Biochemist: The target is UPF0102 protein A2675_02580, from the Patescibacteria group: MALTKKQEIGALGEDIACKYLKNKGFVIVERNFWRKWGEIDIIAQKGGIIHFFEVKTLSRENLGSVTRENDGFLPEENIHPKKIERMLRAVQSYLALVEGDEVEWQCDAVAVWVDVSKKKAMVRMIEHIA

The starting design is an 80-residue minibinder: MLSKKERLKKELKKILDKAKKEGIPIIIIVDYDGETDFFYDPDFDPDDLEPIDENIEEIKIFAYDANDNLLKEKIVYKKQ

Predicted starting complex, target first:
């Protein structure tokens, strides 16, 4: 089955996020951890901390309009509360699986702005989304 | 004295020219004080680089092949 354009951009964004995280010293533990009640796009670890990442991919014709002074999302770019709620449910499932007492963890986002025509992307980590 | 953009442009040209000569696909990552740009077009024109914020104090460039092997890592600008 062929992917839609939105699905193709999302898949590209997730691949970019993984490369970004590896470049930042993260070890990718798992991608697309799924349960009926929730999902996590990327699970990674760095410095003894488990990071649960939501990847938000946005298609932009001109990356110059994404100012580096704004560290957050525009209002229309925000991660929906339902998505965060589902993520947290999946996090609890994951933590139960690894049986880690006192495991240090946090939930973050990787924002990926993709200019498809110029084959460029800008990537930003946004810590503590939950 | 070369600006931050001119330093980055020069290094990008070197990397892209080498990749074309060797016939290998590459992915270029540019890190600006923790903010990151990806260039995944082997035909990217470095003249299309956007202005770099004057407050940026360090620019580092990485080049990877299609198998995620690190080909190059260099600090192209660092404030004294």
């Amino acid at each position: 089955m062929a992917l839609t354009k939105k699905q193709e951009i999302g898949a590209l964004g997730e691949d970019i996020a993984c490369k970004y995280l590896k470049n930042k010293g993260f070890v990718i533990v798992e991608r697309n951890f799924w349960r009926k009640w929730g999902e996590i796009d990327i699970i990674a670890q760095k410095g003894g901390i488990i990071h649960f990442f939501e990847v938000k991919t946005l298609s932009r014709e001109n990356l110059g309009s994404v100012t580096r002074e704004n560290d957050g999302f525009l209002p229309e770019e925000n991660i929906h509360p339902k998505k965060i709620e589902r993520m947290l449910r999946a996090v609890q499932s994951y933590l139960a699986l690894v049986e880690g007492d006192e495991v240090e963890w946090q939930c973050d986002a990787v924002a990926v702005w993709v200019d498809v025509s110029k084959k460029k992307a800008m990537v930003r980590m946004i810590e503590h989304i939950a | 004295m070369l600006s931050k953009k001119e330093r980055l442009k020069k290094e990008l040209k070197k990397i892209l020219d080498k990749a074309k000569k060797e016939g290998i696909p590459i992915i270029i990552i540019v890190d600006y004080d923790g903010e990151t740009d990806f260039f995944y077009d082997p035909d990217f024109d470095p003249d299309d680089l956007e202005p770099i914020d004057e407050n940026i104090e360090e620019i580092k460039i990485f080049a990877y092949d299609a198998n995620d092997n690190l080909l190059k890592e260099k600090i192209v600008y660092k404030k004294q």

Where do they meet?

Structural biologist: The binder's second strand and the following loop form backbone hydrogen bonds with target K119, A121 and V123. Binder side chains also reach the helical surface carrying target L12, I16, K19, Y20 and N23. These structures are computed, so every binding effect is a prediction rather than a measurement.

Biochemist: Suppose the first trial brings in Y40L. Does the binder get poorer?

Structural biologist: No, it is predicted to be about as good. In the binder's loop, Y40 rests against target L12, K119 and K120. Leucine keeps only the packing and backbone hydrogen bond with K119. Elsewhere, binder D31 gains a hydrogen bond to target N23 and binder D37 a salt bridge to target K120, perhaps compensating. The starting design remains the parent, our best so far.

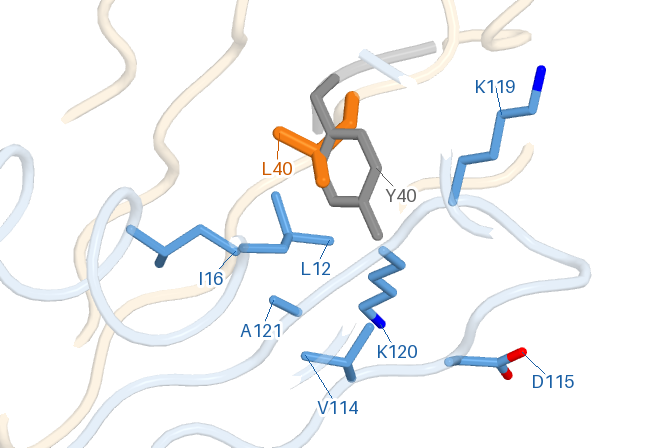
Y40L near target L12, K119 and K120, with the old side chain gray, the new one orange and target residues blue. Only one of the repeated predictions is pictured each time, with dashes for its possible hydrogen bonds; the text counts only contacts that most of the models share.

Biochemist: Could F44I give a tighter hold?

Structural biologist: No, the modelled hold stays similar. This loop phenylalanine only grazes target K120, and isoleucine makes no lasting contact, so little seems at stake. The parent keeps F44.

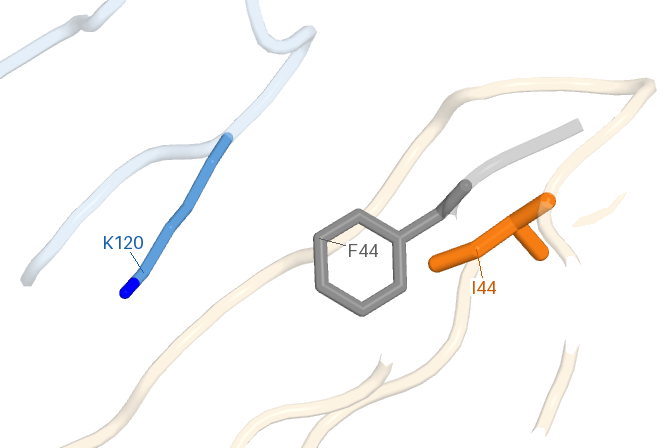
F44I beside target K120.

Biochemist: Would ordering I29Q with D41A give me a better binder?

Structural biologist: No, a far worse one is predicted. Binder I29, on the first strand, lies against target N23, and loop residue D41 against target K119. The variant cannot be placed reliably, and either substitution could be responsible.

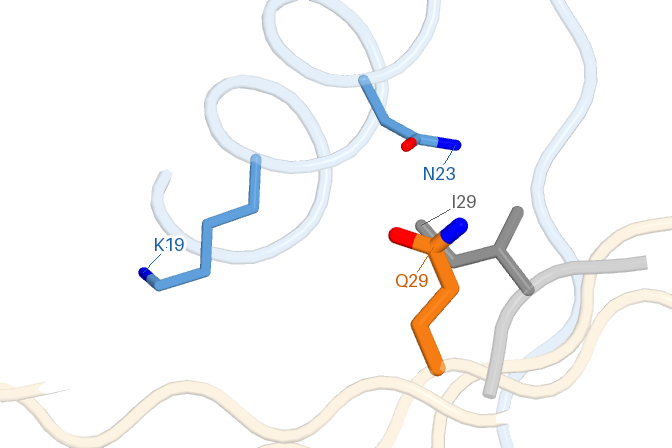
I29Q with target K19 and N23.

Biochemist: Suppose E50Y and F62Y are present. Does binding suffer?

Structural biologist: No, it is computed to be about the same. Binder loop position 50 loses its hydrogen bond to the backbone of target G64. On the third strand, tyrosine adds a hydroxyl at 62, and packing against target N23 becomes a hydrogen bond. The effects may cancel, and neither substitution is kept.

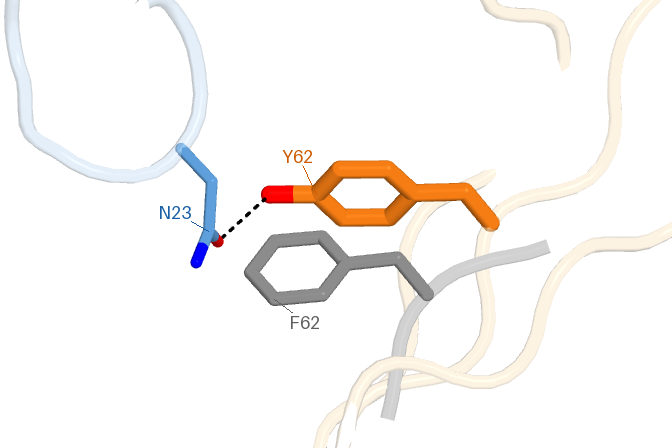
F62Y at target N23, with the old binder laid onto the new pose.

Biochemist: Could F62S with D68W tighten the hold?

Structural biologist: No, a looser hold is expected. In the parent, F62 meets target N23, and loop residue D68 forms salt bridges with target K19 and K22. Losing the ring or the charge could matter, but the variant's position is too uncertain to tell.

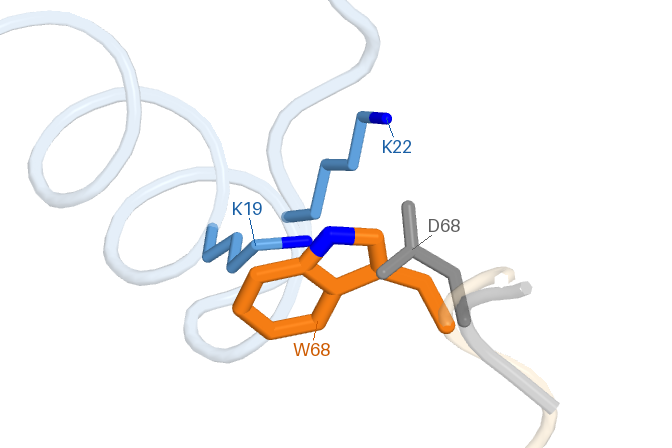
D68W near target K19 and K22, with the variant laid onto the parent's pose.

Biochemist: Would Y40E be a better binder to order?

Structural biologist: No, it is predicted to be worse, with no dependable arrangement on the target. A carboxylate probably makes a poor replacement for a ring lying against target L12 and the hydrocarbon stems of K119 and K120.

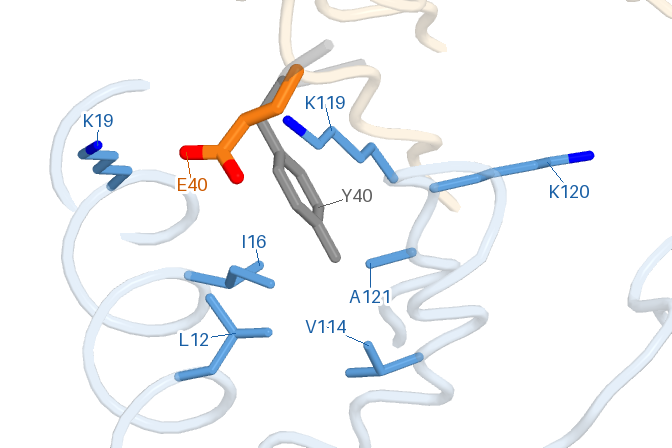
Y40E among target L12, I16, K119 and K120.

Biochemist: Suppose it is Y40D instead. Is that poorer than the parent?

Structural biologist: Yes, far poorer in the prediction, again without a trustworthy placement. Since leucine is tolerated and both acids are not, I infer that this spot wants nonpolar bulk despite the nearby target lysines.

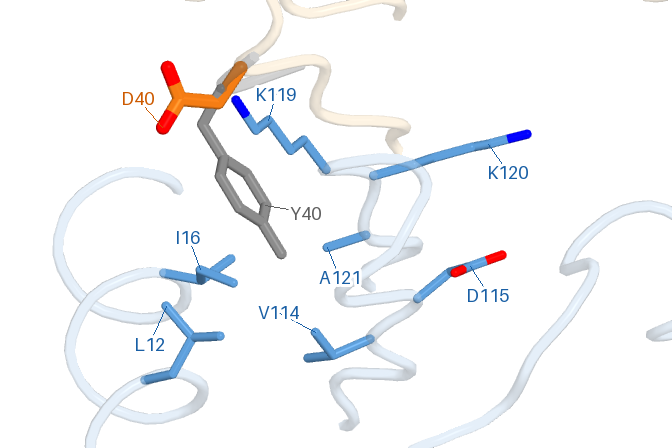
Y40D among target L12, I16, V114 and K119.

Biochemist: Could F38K with D68E strengthen the grip?

Structural biologist: No, the expected grip is far looser. Binder F38, on the second strand, nestles among target I16, K19, Y20 and V123. I suspect lysine's charge suits that largely hydrophobic patch badly. But the new contacts are unresolved, and lengthening binder D68 might also disturb its salt bridges.

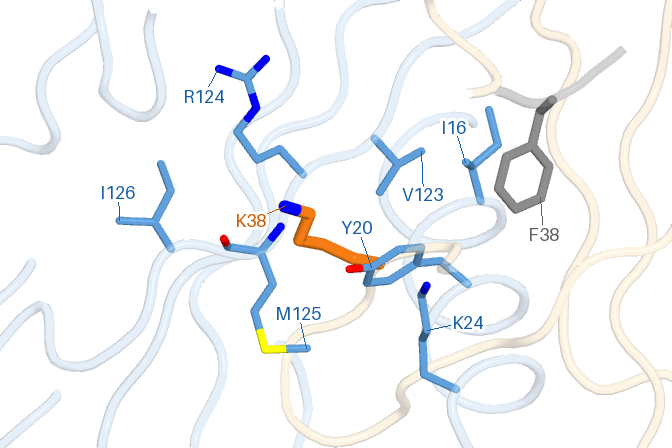
F38K near target I16, Y20 and V123, with the variant laid onto the parent's pose.

Biochemist: Would ordering I27V with F38V improve on what I have?

Structural biologist: Yes, a better binder is predicted. On the first strand, binder V27 still touches target K19. Binder V38 retains the backbone hydrogen bond to target A121 but now packs only against I16. Binder D31 gains a hydrogen bond to target N23, and binder D37 a salt bridge to target K120, though both also appear with Y40L without net benefit. Valine's preference for strands may help at 38, but neither substitution can take sole credit. Both enter the new parent.

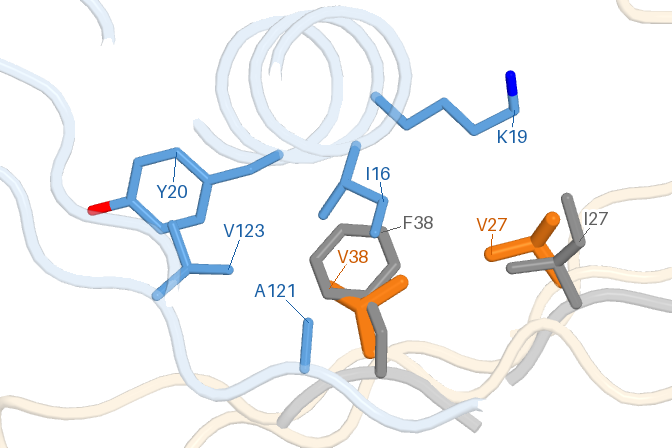
F38V and I27V with target I16, K19, Y20, A121 and V123.

Biochemist: Suppose we add V38E. Does the binder become poorer?

Structural biologist: Yes, far poorer as modelled. No reliable pose emerges, but placing a charge where valine meets target I16 probably costs too much in lost hydration. That would fit the lysine result too.

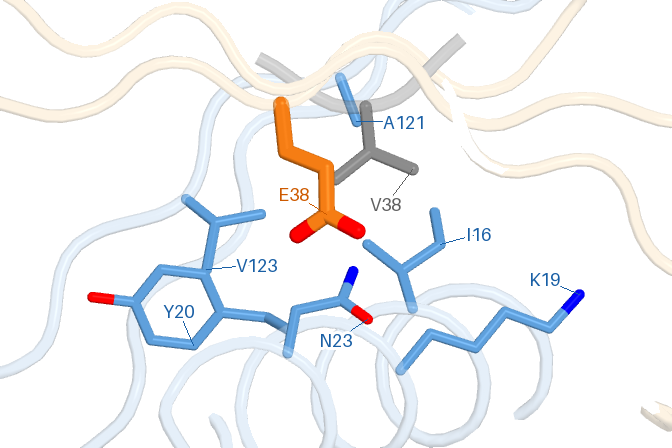
V38E near target I16, Y20 and A121.

Biochemist: Could T36D with F39Q give a tighter hold?

Structural biologist: No, the computed hold is looser. Both sit on the binder's second strand. D36 keeps threonine's packing against target Y20 and backbone bond to V123, and adds a salt bridge to target K24. However, binder Q39 only brushes target K118, K119 and K120, whereas phenylalanine leans on K120. The parent's recently gained D31 and D37 bonds also disappear. These losses may outweigh the new bridge.

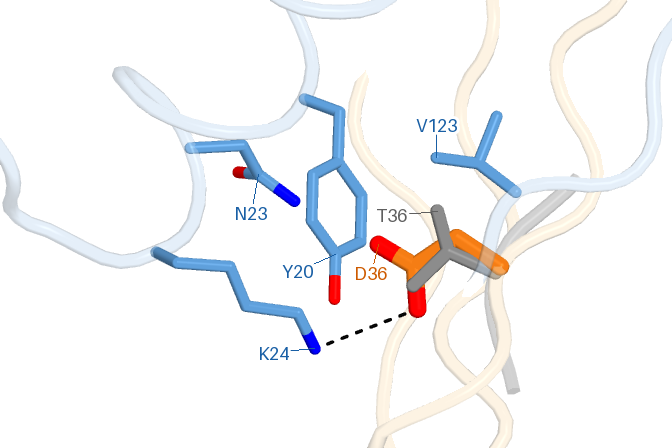
T36D with target Y20, N23, K24 and V123.

Biochemist: Would ordering D41E get me a better binder?

Structural biologist: Yes, the prediction is a better one. Either acid lies against target K119, while neighboring binder Y40 gains contact with target V114. The longer side chain may let the loop settle more favorably. D41E joins the parent.

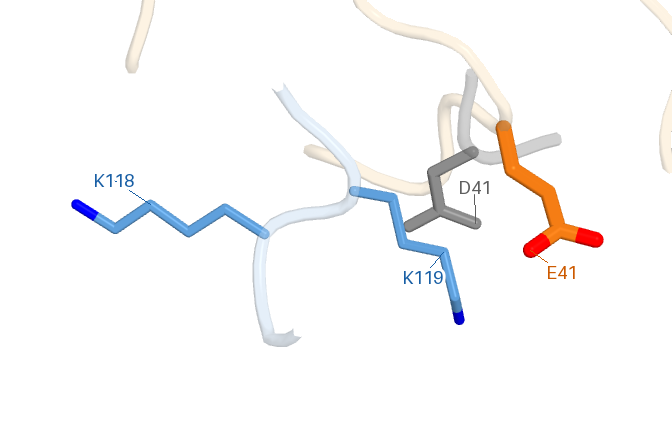
D41E beside target K118 and K119.

Biochemist: Suppose I29V and F39N come next. Is binding poorer?

Structural biologist: Yes, it is predicted to be far poorer. Binder V29 still meets target N23, but binder N39 merely skims target K119 and K120, and binder E35 loses its salt bridge to target R124. I suspect the missing ring, though this trial cannot separate the substitutions.

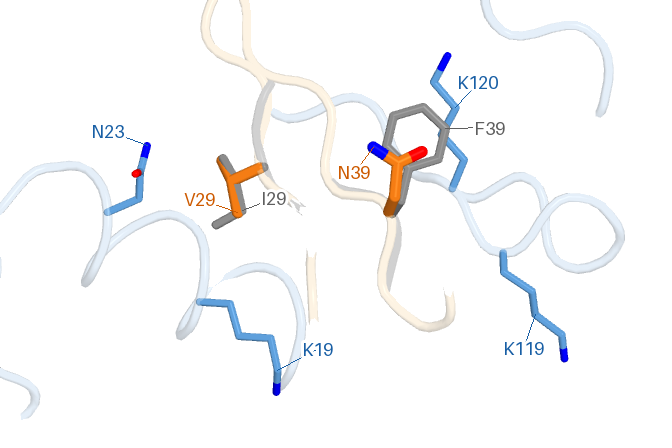
I29V and F39N with target K19, N23, K119 and K120.

Biochemist: Could V38K with D68A hold the target more tightly?

Structural biologist: No, far more loosely by prediction, with no clear placement. The pair puts a charge where valine touches target I16 and removes the acid that pairs with target K19. Either could hurt.

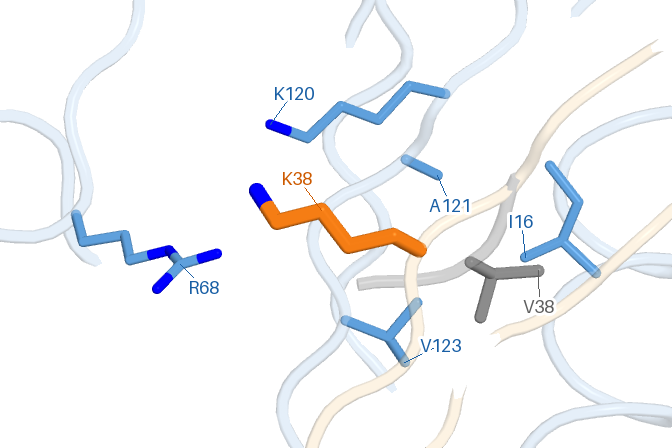
V38K near target I16, A121 and V123, with the variant laid onto the parent's pose.

Biochemist: Would F39S alone be a better order?

Structural biologist: No, a far worse binder is expected. Serine hardly reaches target K119 and K120, and binder D37 loses both its packing and salt bridge with target K120. This isolates position 39 and suggests that a broad nonpolar face against the lysine's stem matters, consistent with the glutamine and asparagine variants.

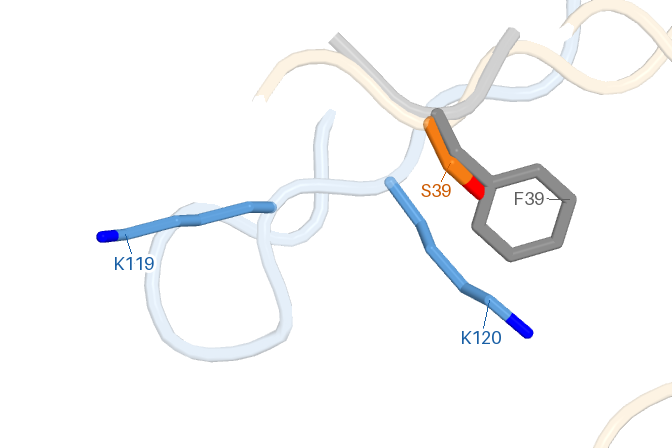
F39S beside target K119 and K120.

Biochemist: Suppose D37V and I56A are present. Is the binder poorer?

Structural biologist: No, it is predicted to be far better. On the second strand, binder position 37 gives up salt bridges to target R68 and K120, and valine only grazes target A121. Binder loop position 56 has no persistent target contact either way. Elsewhere, binder T36 and Y64 gain hydrogen bonds to target K24 and N23 respectively, and binder E50 gains a salt bridge to target K118. Binder K60 loses its hydrogen bond to target N23, and binder Y64 its packing against target K19. This reshuffling does not clearly explain so large a gain, or which substitution supplies it. Both are carried forward.

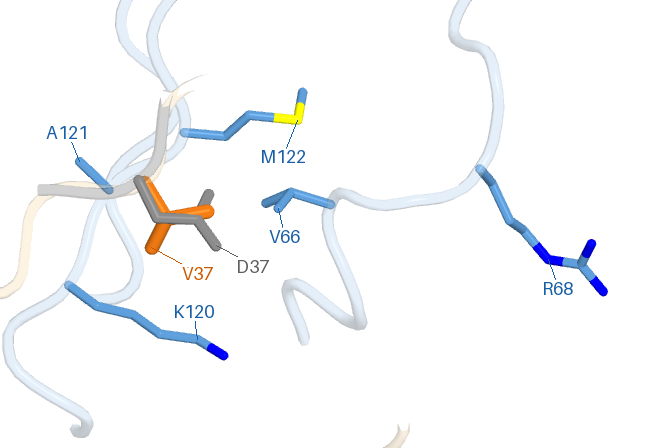
D37V with target R68, K120, A121 and M122.

Biochemist: Could D68N tighten the hold?

Structural biologist: No, the modelled hold loosens. Binder D68 forms salt bridges with target K19 and K22 and rests against K22, while asparagine scarcely meets either. Binder T36 also loses its hydrogen bond to target K24, although binder E35 gains contact with target R68. Asparagine is similar in size but neutral, so the charge probably matters.

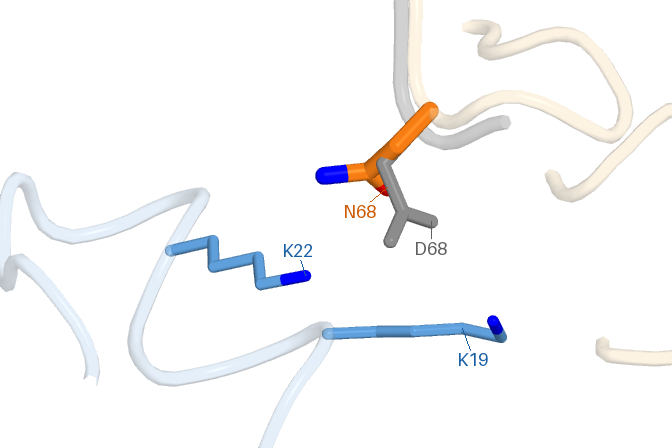
D68N beside target K19 and K22.

Biochemist: Which design comes out best overall?

Structural biologist: The one carrying I27V, D37V, F38V, D41E and I56A, predicted to bind far better than the start, with a confidently modelled interface: MLSKKERLKKELKKILDKAKKEGIPIVIIVDYDGETVVFYEPDFDPDDLEPIDENAEEIKIFAYDANDNLLKEKIVYKKQ

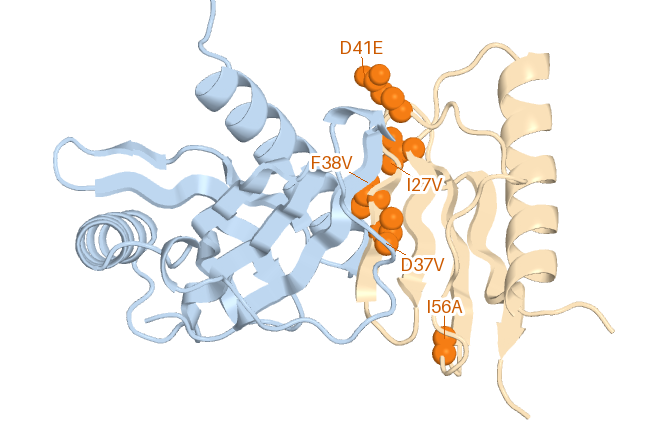
The final complex, with the target pale blue, the binder pale orange and side chains that differ from the start as orange spheres.

Biochemist: So what does this target want from a binder?

Structural biologist: The predictions favor backbone pairing from binder positions 36, 38 and 40 to target V123, A121 and K119, supported by hydrophobic side chains. That means valine at 38 against target I16, phenylalanine at 39 against target K120, and tyrosine at 40, where leucine does about as well in the starting design. Binder V27, I29 and F62 cover target K19 and N23.

Around that core, they favor acids facing lysines: binder E41 at target K119, and binder D68 at target K19 and K22. Not every salt bridge is needed, since the best design has valine at 37. They argue against charge at binder position 38, acids at 40, smaller polar residues at 39, and neutralizing 68.